Mutations in a minibinder against a DUF6894 protein

The target is a DUF6894 domain-containing protein from Sphingomonadales, possibly just one domain of it.

Target sequence: MTRYYFHLYNDEITHDEEGMELADLDAAREWGRREVQYQAAESVKAHGHLILSHRLVICDAGGEVATITFGDVVRVG

Starting binder, 82 residues: SEEELERVVKRLPHKSSSNMNFLIRLMLGKVKKEYGDDEDGYREYERFFIEFVRENVPDESLRERILRLFRKNFEEIIRLDQ

Folding the sequences together gives this model.
């Protein structure tokens, strides 16, 4: 179990102040990917845009351990 | 805890709807990890959130938006993702 923090970088920056205990980095990436998918879909629904460089940054106590961009979770045909 | 919920709710009025939604989803993800299968715990948490928002967010339009986002995400994350 390790505490992970999820920070959303879109038109603003929203930090996770509390963090979440998860089993390992793979669990954190899975949670993060699901959340990025949700946020990307909401961006289209709410604003009619999708900015592929918007991202979720995952940190542990030592700093950044992963980044998931909106572009990482979509395919544009 | 009540203190963590208070900190989250105090941040919500200062965020766009998208980022308000993100903070609510973070909070509920943590609640789901904490409560697991504890239905009474979820019900008490839901009740406390609604009461706290009603007492601490004076703007009616903003209160309705926060509660709508909370109920939508509570259903999705807590009820349907069981």
């Amino acid at each position: 179990m390790t505490r992970y923090y999820f920070h959303l970088y879109n038109d603003e920056i929203t930090h996770d102040e509390e963090g979440m205990e998860l089993a390992d980095l793979d669990a954190a990436r899975e949670w993060g990917r699901r959340e990025v998918q949700y946020q990307a879909a909401e961006s289209v629904k709410a604003h009619g845009h999708l900015i592929l460089s918007h991202r979720l940054v995952i940190c542990d106590a030592g700093g950044e351990v992963a980044t998931i961009t909106f572009g990482d979770v979509v395919r544009v045909g | 805890s009540e203190e963590e919920l208070e900190r989250v709710v105090k941040r919500l009025p200062h965020k766009s709807s998208s980022n308000m939604n993100f903070l609510i989803r973070l909070m509920l993800g943590k609640v789901k990890k904490e409560y697991g299968d504890d239905e009474d715990g979820y019900r008490e948490y839901e009740r406390f959130f609604i009461e706290f928002v009603r007492e601490n967010v004076p703007d009616e339009s903003l209160r309705e938006r926060i509660l709508r986002l909370f109920r939508k995400n509570f259903e999705e994350i807590i009820r349907l993702d069981q």

All structures and effects below come from computed predictions of the interface, not from measurements.

1. Problem: In helix 1 of the starting binder, the first parent, R7 forms a salt bridge with target E18. What does R7K do? Solution: The prediction is essentially unchanged, and the parent stays. K7 only grazes E18, but binder K30 now pairs with that glutamate, which may compensate.

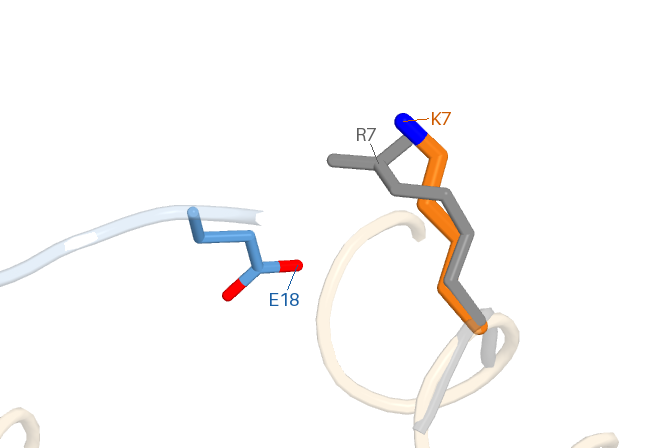
R7K beside target E18, with the old side chain gray, the new one orange and target residues blue. In every panel, a dashed line is a polar contact in that particular model; only those that persist from model to model count as bonds in the text.

2. Problem: Binder R11 in helix 1 hydrogen-bonds to the target's H15 backbone and lies against E17. L26 in helix 2 contacts target F6, D16 and W31. How do R11K and L26I fare together? Solution: They give a predicted loss and are dropped. K11 trades the backbone bond for a salt bridge with E17, while I26 no longer reaches D16. Either the missing bond or isoleucine's different branching could be responsible.

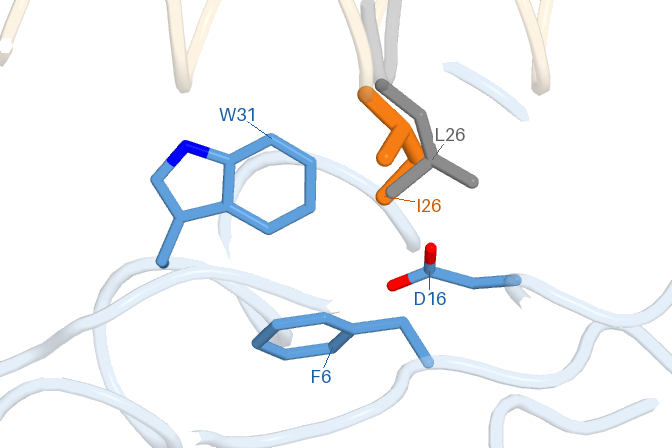
L26I with target F6, D16 and W31.

3. Problem: R25 in binder helix 2 rests against target E35 and Y38 and forms a salt bridge with E35. What follows from R25Q? Solution: A large predicted loss rules it out. The variant cannot be placed reliably on the target. Shorter, neutral glutamine presumably replaces neither arginine's charge pairing nor its broad contact surface.

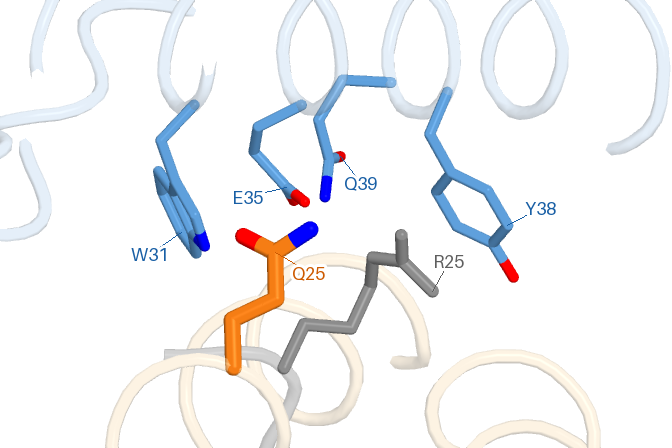
R25Q laid onto the parent's pose, with target W31, E35, Y38 and Q39.

4. Problem: In binder helix 2, N21 just brushes target Y38, Q39 and E42, and G29 grazes M20. What happens with N21D and G29S? Solution: The pair brings a predicted gain and becomes the parent. D21 meets Y38 and hydrogen-bonds to it, despite the like charge of nearby E42. S29 fits against M20 and W31, with a hydrogen bond to W31. Both seem to turn marginal contacts into specific ones, though their contributions cannot be separated.

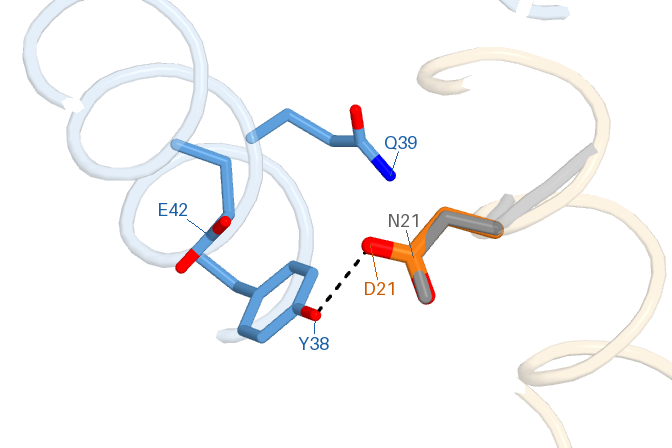
N21D with target Y38, Q39 and E42.

5. Problem: Binder S16, in the loop before helix 2, hydrogen-bonds to target E12 through both backbone and side chain. What is the effect of S16F? Solution: The predicted loss is large, so serine stays. F16 finds no lasting contact, and neighboring K15 loses its bonds to target E12, I13 and T14. A bulky ring without a hydroxyl probably unseats this polar loop.

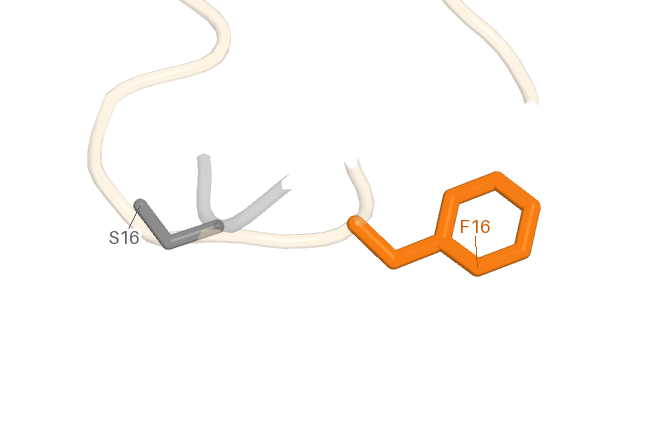
S16F with the old binder laid onto the new pose, where no target residue is close enough to draw.

6. Problem: N19 in binder helix 2 hydrogen-bonds to target N10 and T14 and sits against E12 and T14. How does N19L compare? Solution: It is rejected with a large predicted loss. L19 touches only E12, and binder K15 again loses its bonds to target E12, I13 and T14. Leucine is close to asparagine in size, but its side chain cannot hydrogen-bond, which this site appears to require.

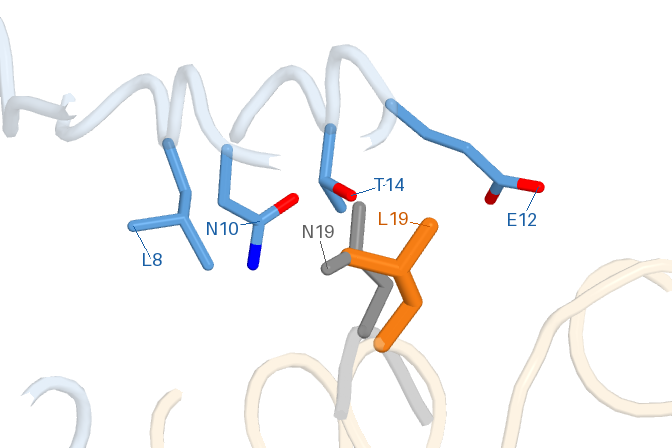
N19L with target L8, N10, E12 and T14.

7. Problem: In binder helix 2, L23 lies on target T14, while K30 forms a salt bridge with D16 and contacts G19 and M20. What comes of L23T with K30L? Solution: The result is a large predicted loss, and neither is kept. T23 scarcely reaches T14, and L30 retains only M20. Contacts also shift elsewhere, with binder R11 giving up the target's H15 backbone and pairing with E18. The lost charge at 30, the smaller side chain at 23, or both may be to blame.

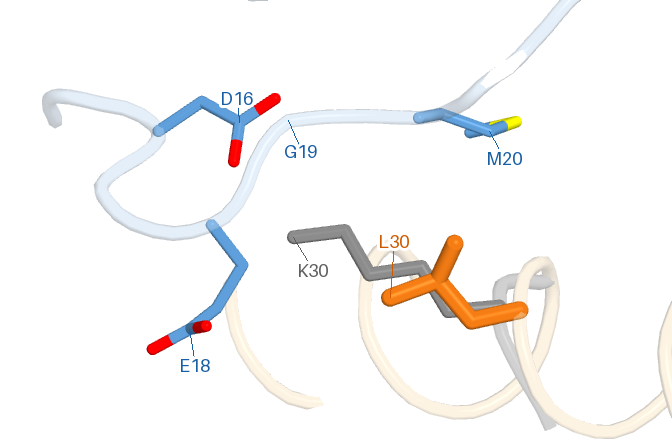
K30L with target D16, E18, G19 and M20.

8. Problem: E4 in binder helix 1 touches target E18, putting two negative charges close together. What does E4Y change? Solution: The predicted effect is negligible, and E4 remains. Y4 rests on E18 without the charge conflict, while binder S29 loses contact with target M20. The repulsion may have cost little to begin with.

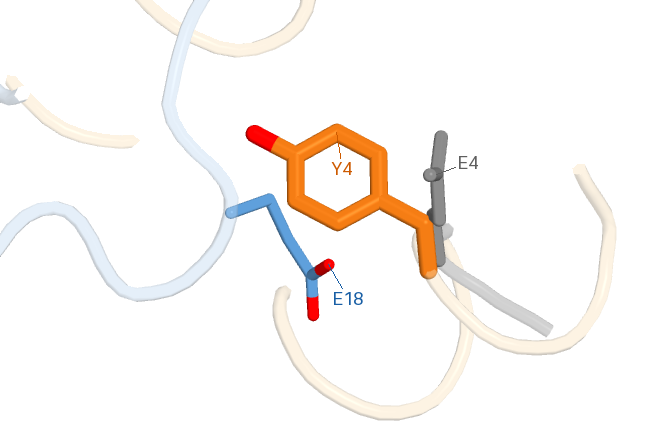
E4Y beside target E18.

9. Problem: F22 in binder helix 2 nestles among target F6, L8, T14, E35 and L56. How does F22Q fare? Solution: This mutation causes a large predicted loss and is discarded. No dependable binding pose emerges. The ring likely anchors the binder in a mostly hydrophobic pocket that polar glutamine fills poorly.

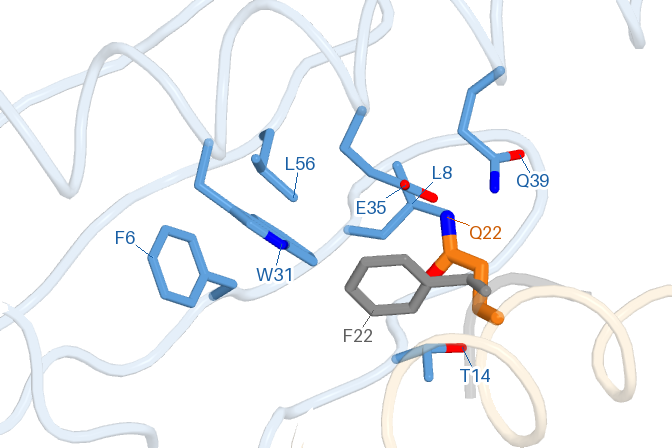
F22Q laid onto the parent's pose, with target F6, L8, T14, W31, E35, Q39 and L56.

10. Problem: Binder F22 occupies that pocket, and R25 pairs with target E35 beside it. What if F22L and R25Q are combined? Solution: A large predicted loss leaves the parent in place. The model settles on no convincing pose. Leucine may underfill the pocket, but R25Q alone was already very costly in variant 3, so F22L cannot be judged.

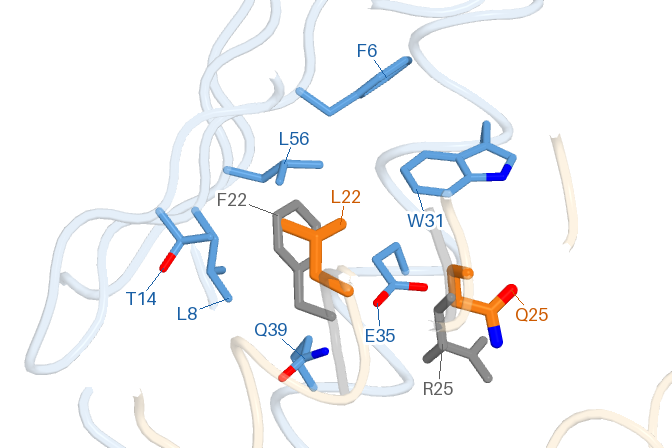
F22L and R25Q laid onto the parent's pose, with target F6, L8, T14, W31, E35, Q39 and L56.

11. Problem: Binder N19 supplies hydrogen bonds to target N10 and T14. What is the outcome of N19R? Solution: There is no appreciable predicted change, and N19 is retained. R19 keeps the T14 hydrogen bond and lies against E12 and T14, although the N10 bond goes and binder K15 loses its bonds to target E12 and I13. The contrast with leucine suggests that hydrogen bonding to T14 matters more here than size.

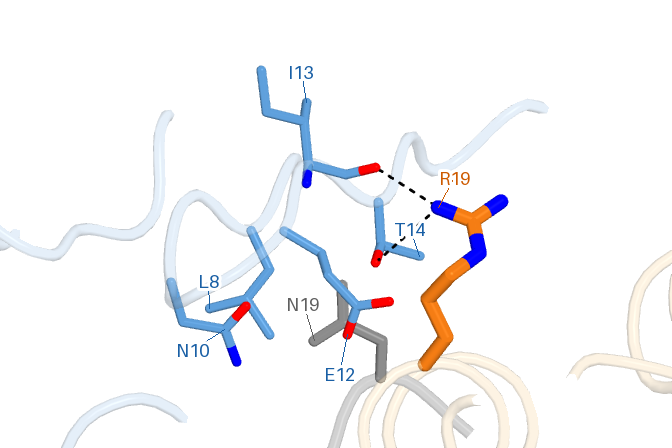
N19R with target L8, N10, E12, I13 and T14.

12. Problem: Binder R25 both pairs with target E35 and leans on E35 and Y38. What does R25K do? Solution: Lysine incurs a large predicted loss and is not adopted. K25 keeps the salt bridge but loses the close fit against both residues. The interface also shifts: binder S18 gains contacts with target Q39 and E42, while N19 no longer lies against T14. Charge alone seems insufficient, pointing to a role for arginine's flat guanidinium group.

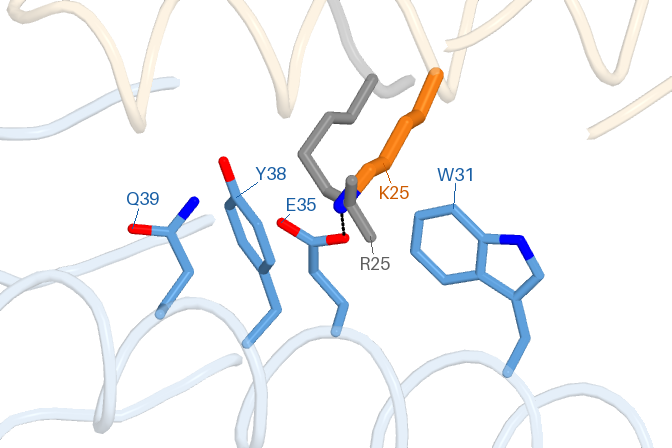
R25K with target W31, E35, Y38 and Q39.

13. Problem: Binder F22 reaches target F6, L8 and L56, while R25 contacts E35 and Y38. How do F22Y and R25K perform together? Solution: They are set aside after a large predicted loss. The binder's placement becomes uncertain. Tyrosine's hydroxyl might fit the pocket badly, but R25K alone could account for a loss of this kind.

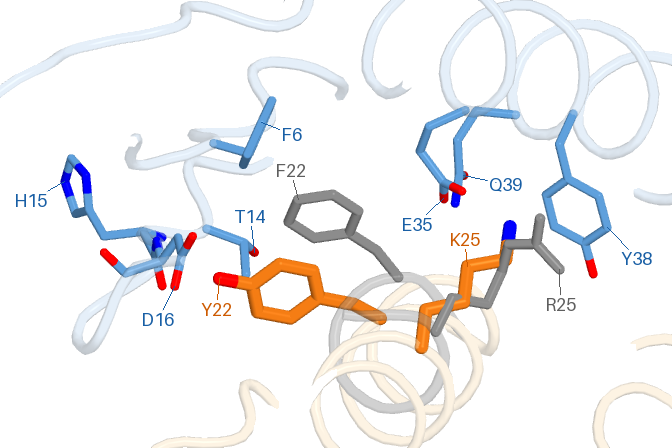
F22Y and R25K laid onto the parent's pose, with target F6, T14, H15, D16, E35, Y38 and Q39.

14. Problem: Binder F22 sits in the target's pocket, and K33, farther along helix 2, contacts target M20 and L22. What results from F22M with K33E? Solution: Another large predicted loss follows, and the parent stands. M22 holds only L8 and E35, while E33 merely skims target M1 and E21. Binder K72 in helix 4 also loses its salt bridge with target E42. An underfilled pocket is a plausible cause, as is added negative charge near an acidic surface.

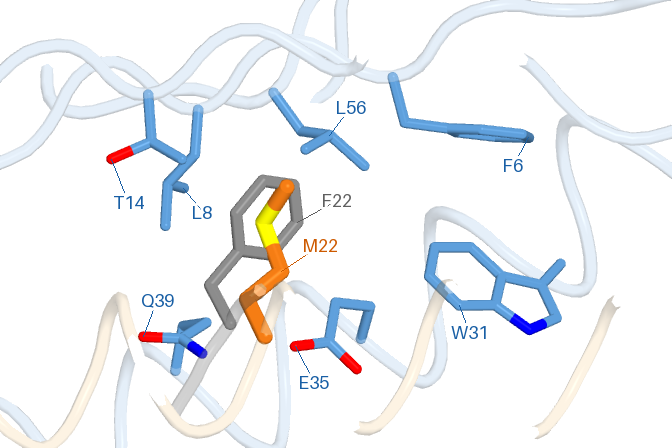
F22M with target F6, L8, T14, W31, E35, Q39 and L56.

15. Problem: Binder L26 fits against target F6, D16 and W31. How does L26M compare? Solution: Methionine gives a predicted loss, so leucine stays. M26 touches the same three residues, leaving the result unexplained by contacts. Leucine's particular shape may simply fit better.

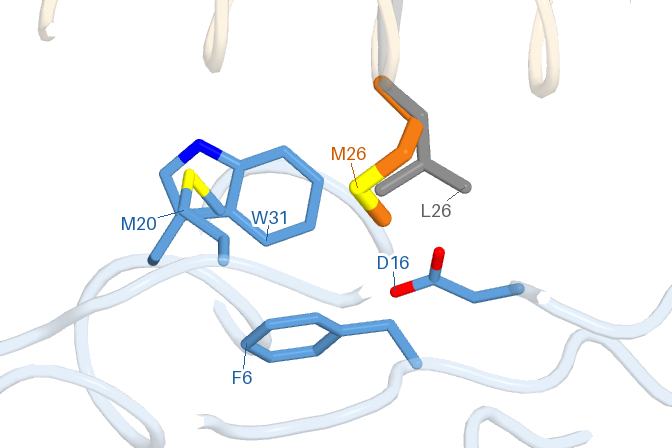
L26M with target F6, D16, M20 and W31.

16. Problem: Binder K30 pairs with target D16 and lies along G19 and M20. What is the effect of K30R? Solution: A predicted gain makes this the new parent, with N21D and G29S retained. R30 preserves the D16 salt bridge and M20 contact, and rests on E18 instead of G19. Arginine's broader charged end probably suits this acidic loop. The gain comes even though binder K72 loses its salt bridge with target E42.

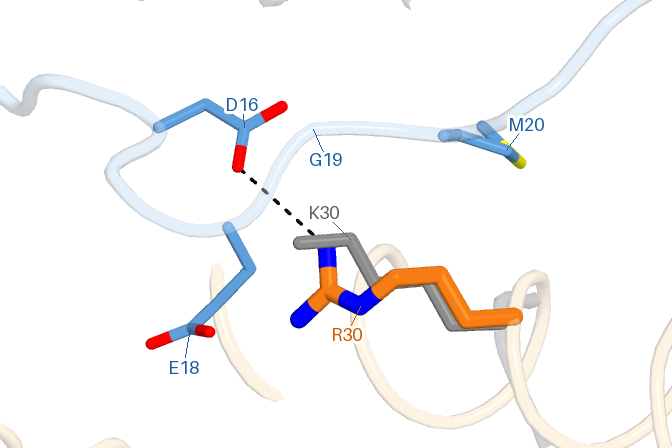
K30R with target D16, E18, G19 and M20.

17. Problem: Binder K33 touches target M20 and L22, while G41 in helix 3 has no lasting target contact. What do K33L and G41K do? Solution: The prediction holds about level, and neither is carried forward. L33 keeps only M20, and K41 also stays clear of the target, which probably leaves it little influence.

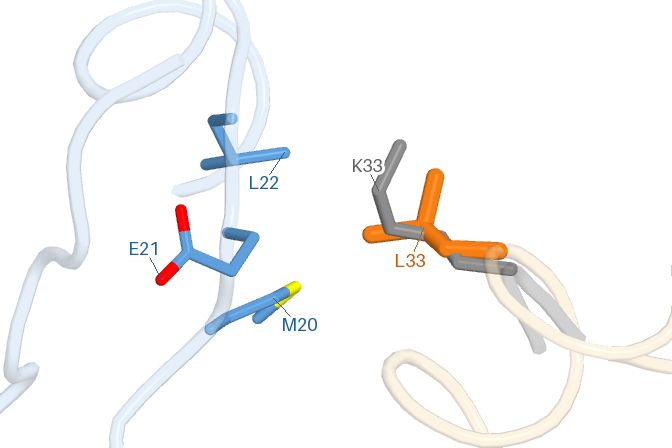
K33L from the double mutant, with target M20, E21 and L22.

18. Problem: With binder K33 again starting against target M20 and L22, what does K33L do alone? Solution: Neither a predicted gain nor a loss appears, and the parent is kept. L33 again contacts only M20, suggesting that the positive charge and the L22 contact are dispensable.

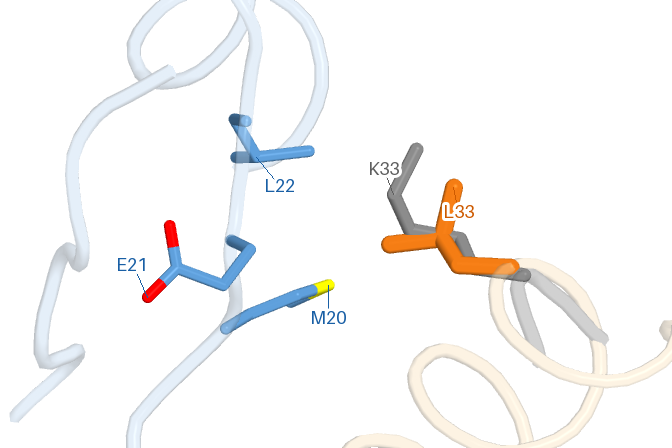
K33L as a single mutation, with target M20, E21 and L22.

The best design is variant 16, carrying N21D, G29S and K30R. It shows a large predicted gain over the start, and its interface is modelled with confidence.

Final binder: SEEELERVVKRLPHKSSSNMDFLIRLMLSRVKKEYGDDEDGYREYERFFIEFVRENVPDESLRERILRLFRKNFEEIIRLDQ

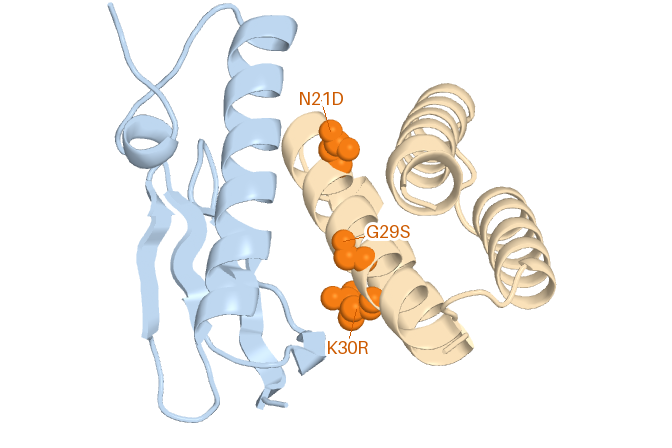
The final complex, with the target pale blue, the binder pale orange and side chains that differ from the start as orange spheres.

The predictions favor an interface carried by binder helix 2 and the loop before it. At its center they favor phenylalanine at 22 for the pocket around target F6, L8 and L56, arginine at 25 against E35 and Y38, and leucine at 26 against F6 and W31. Around this core, they prefer serine at 16 for target E12, a hydrogen-bonding side chain at 19 for T14, and arginine at 30 for the acidic loop around D16. Aspartate at 21 and serine at 29 are favored as a pair, bonding to target Y38 and W31.

Binder positions 4, 7, 33 and 41 look more tolerant of the substitutions tried. The predictions argue against hydrophobic replacements at 16 and 19, a polar residue such as glutamine at 22, and even the conservative swaps R25K and L26M, where side-chain shape appears to matter as much as charge or hydrophobicity.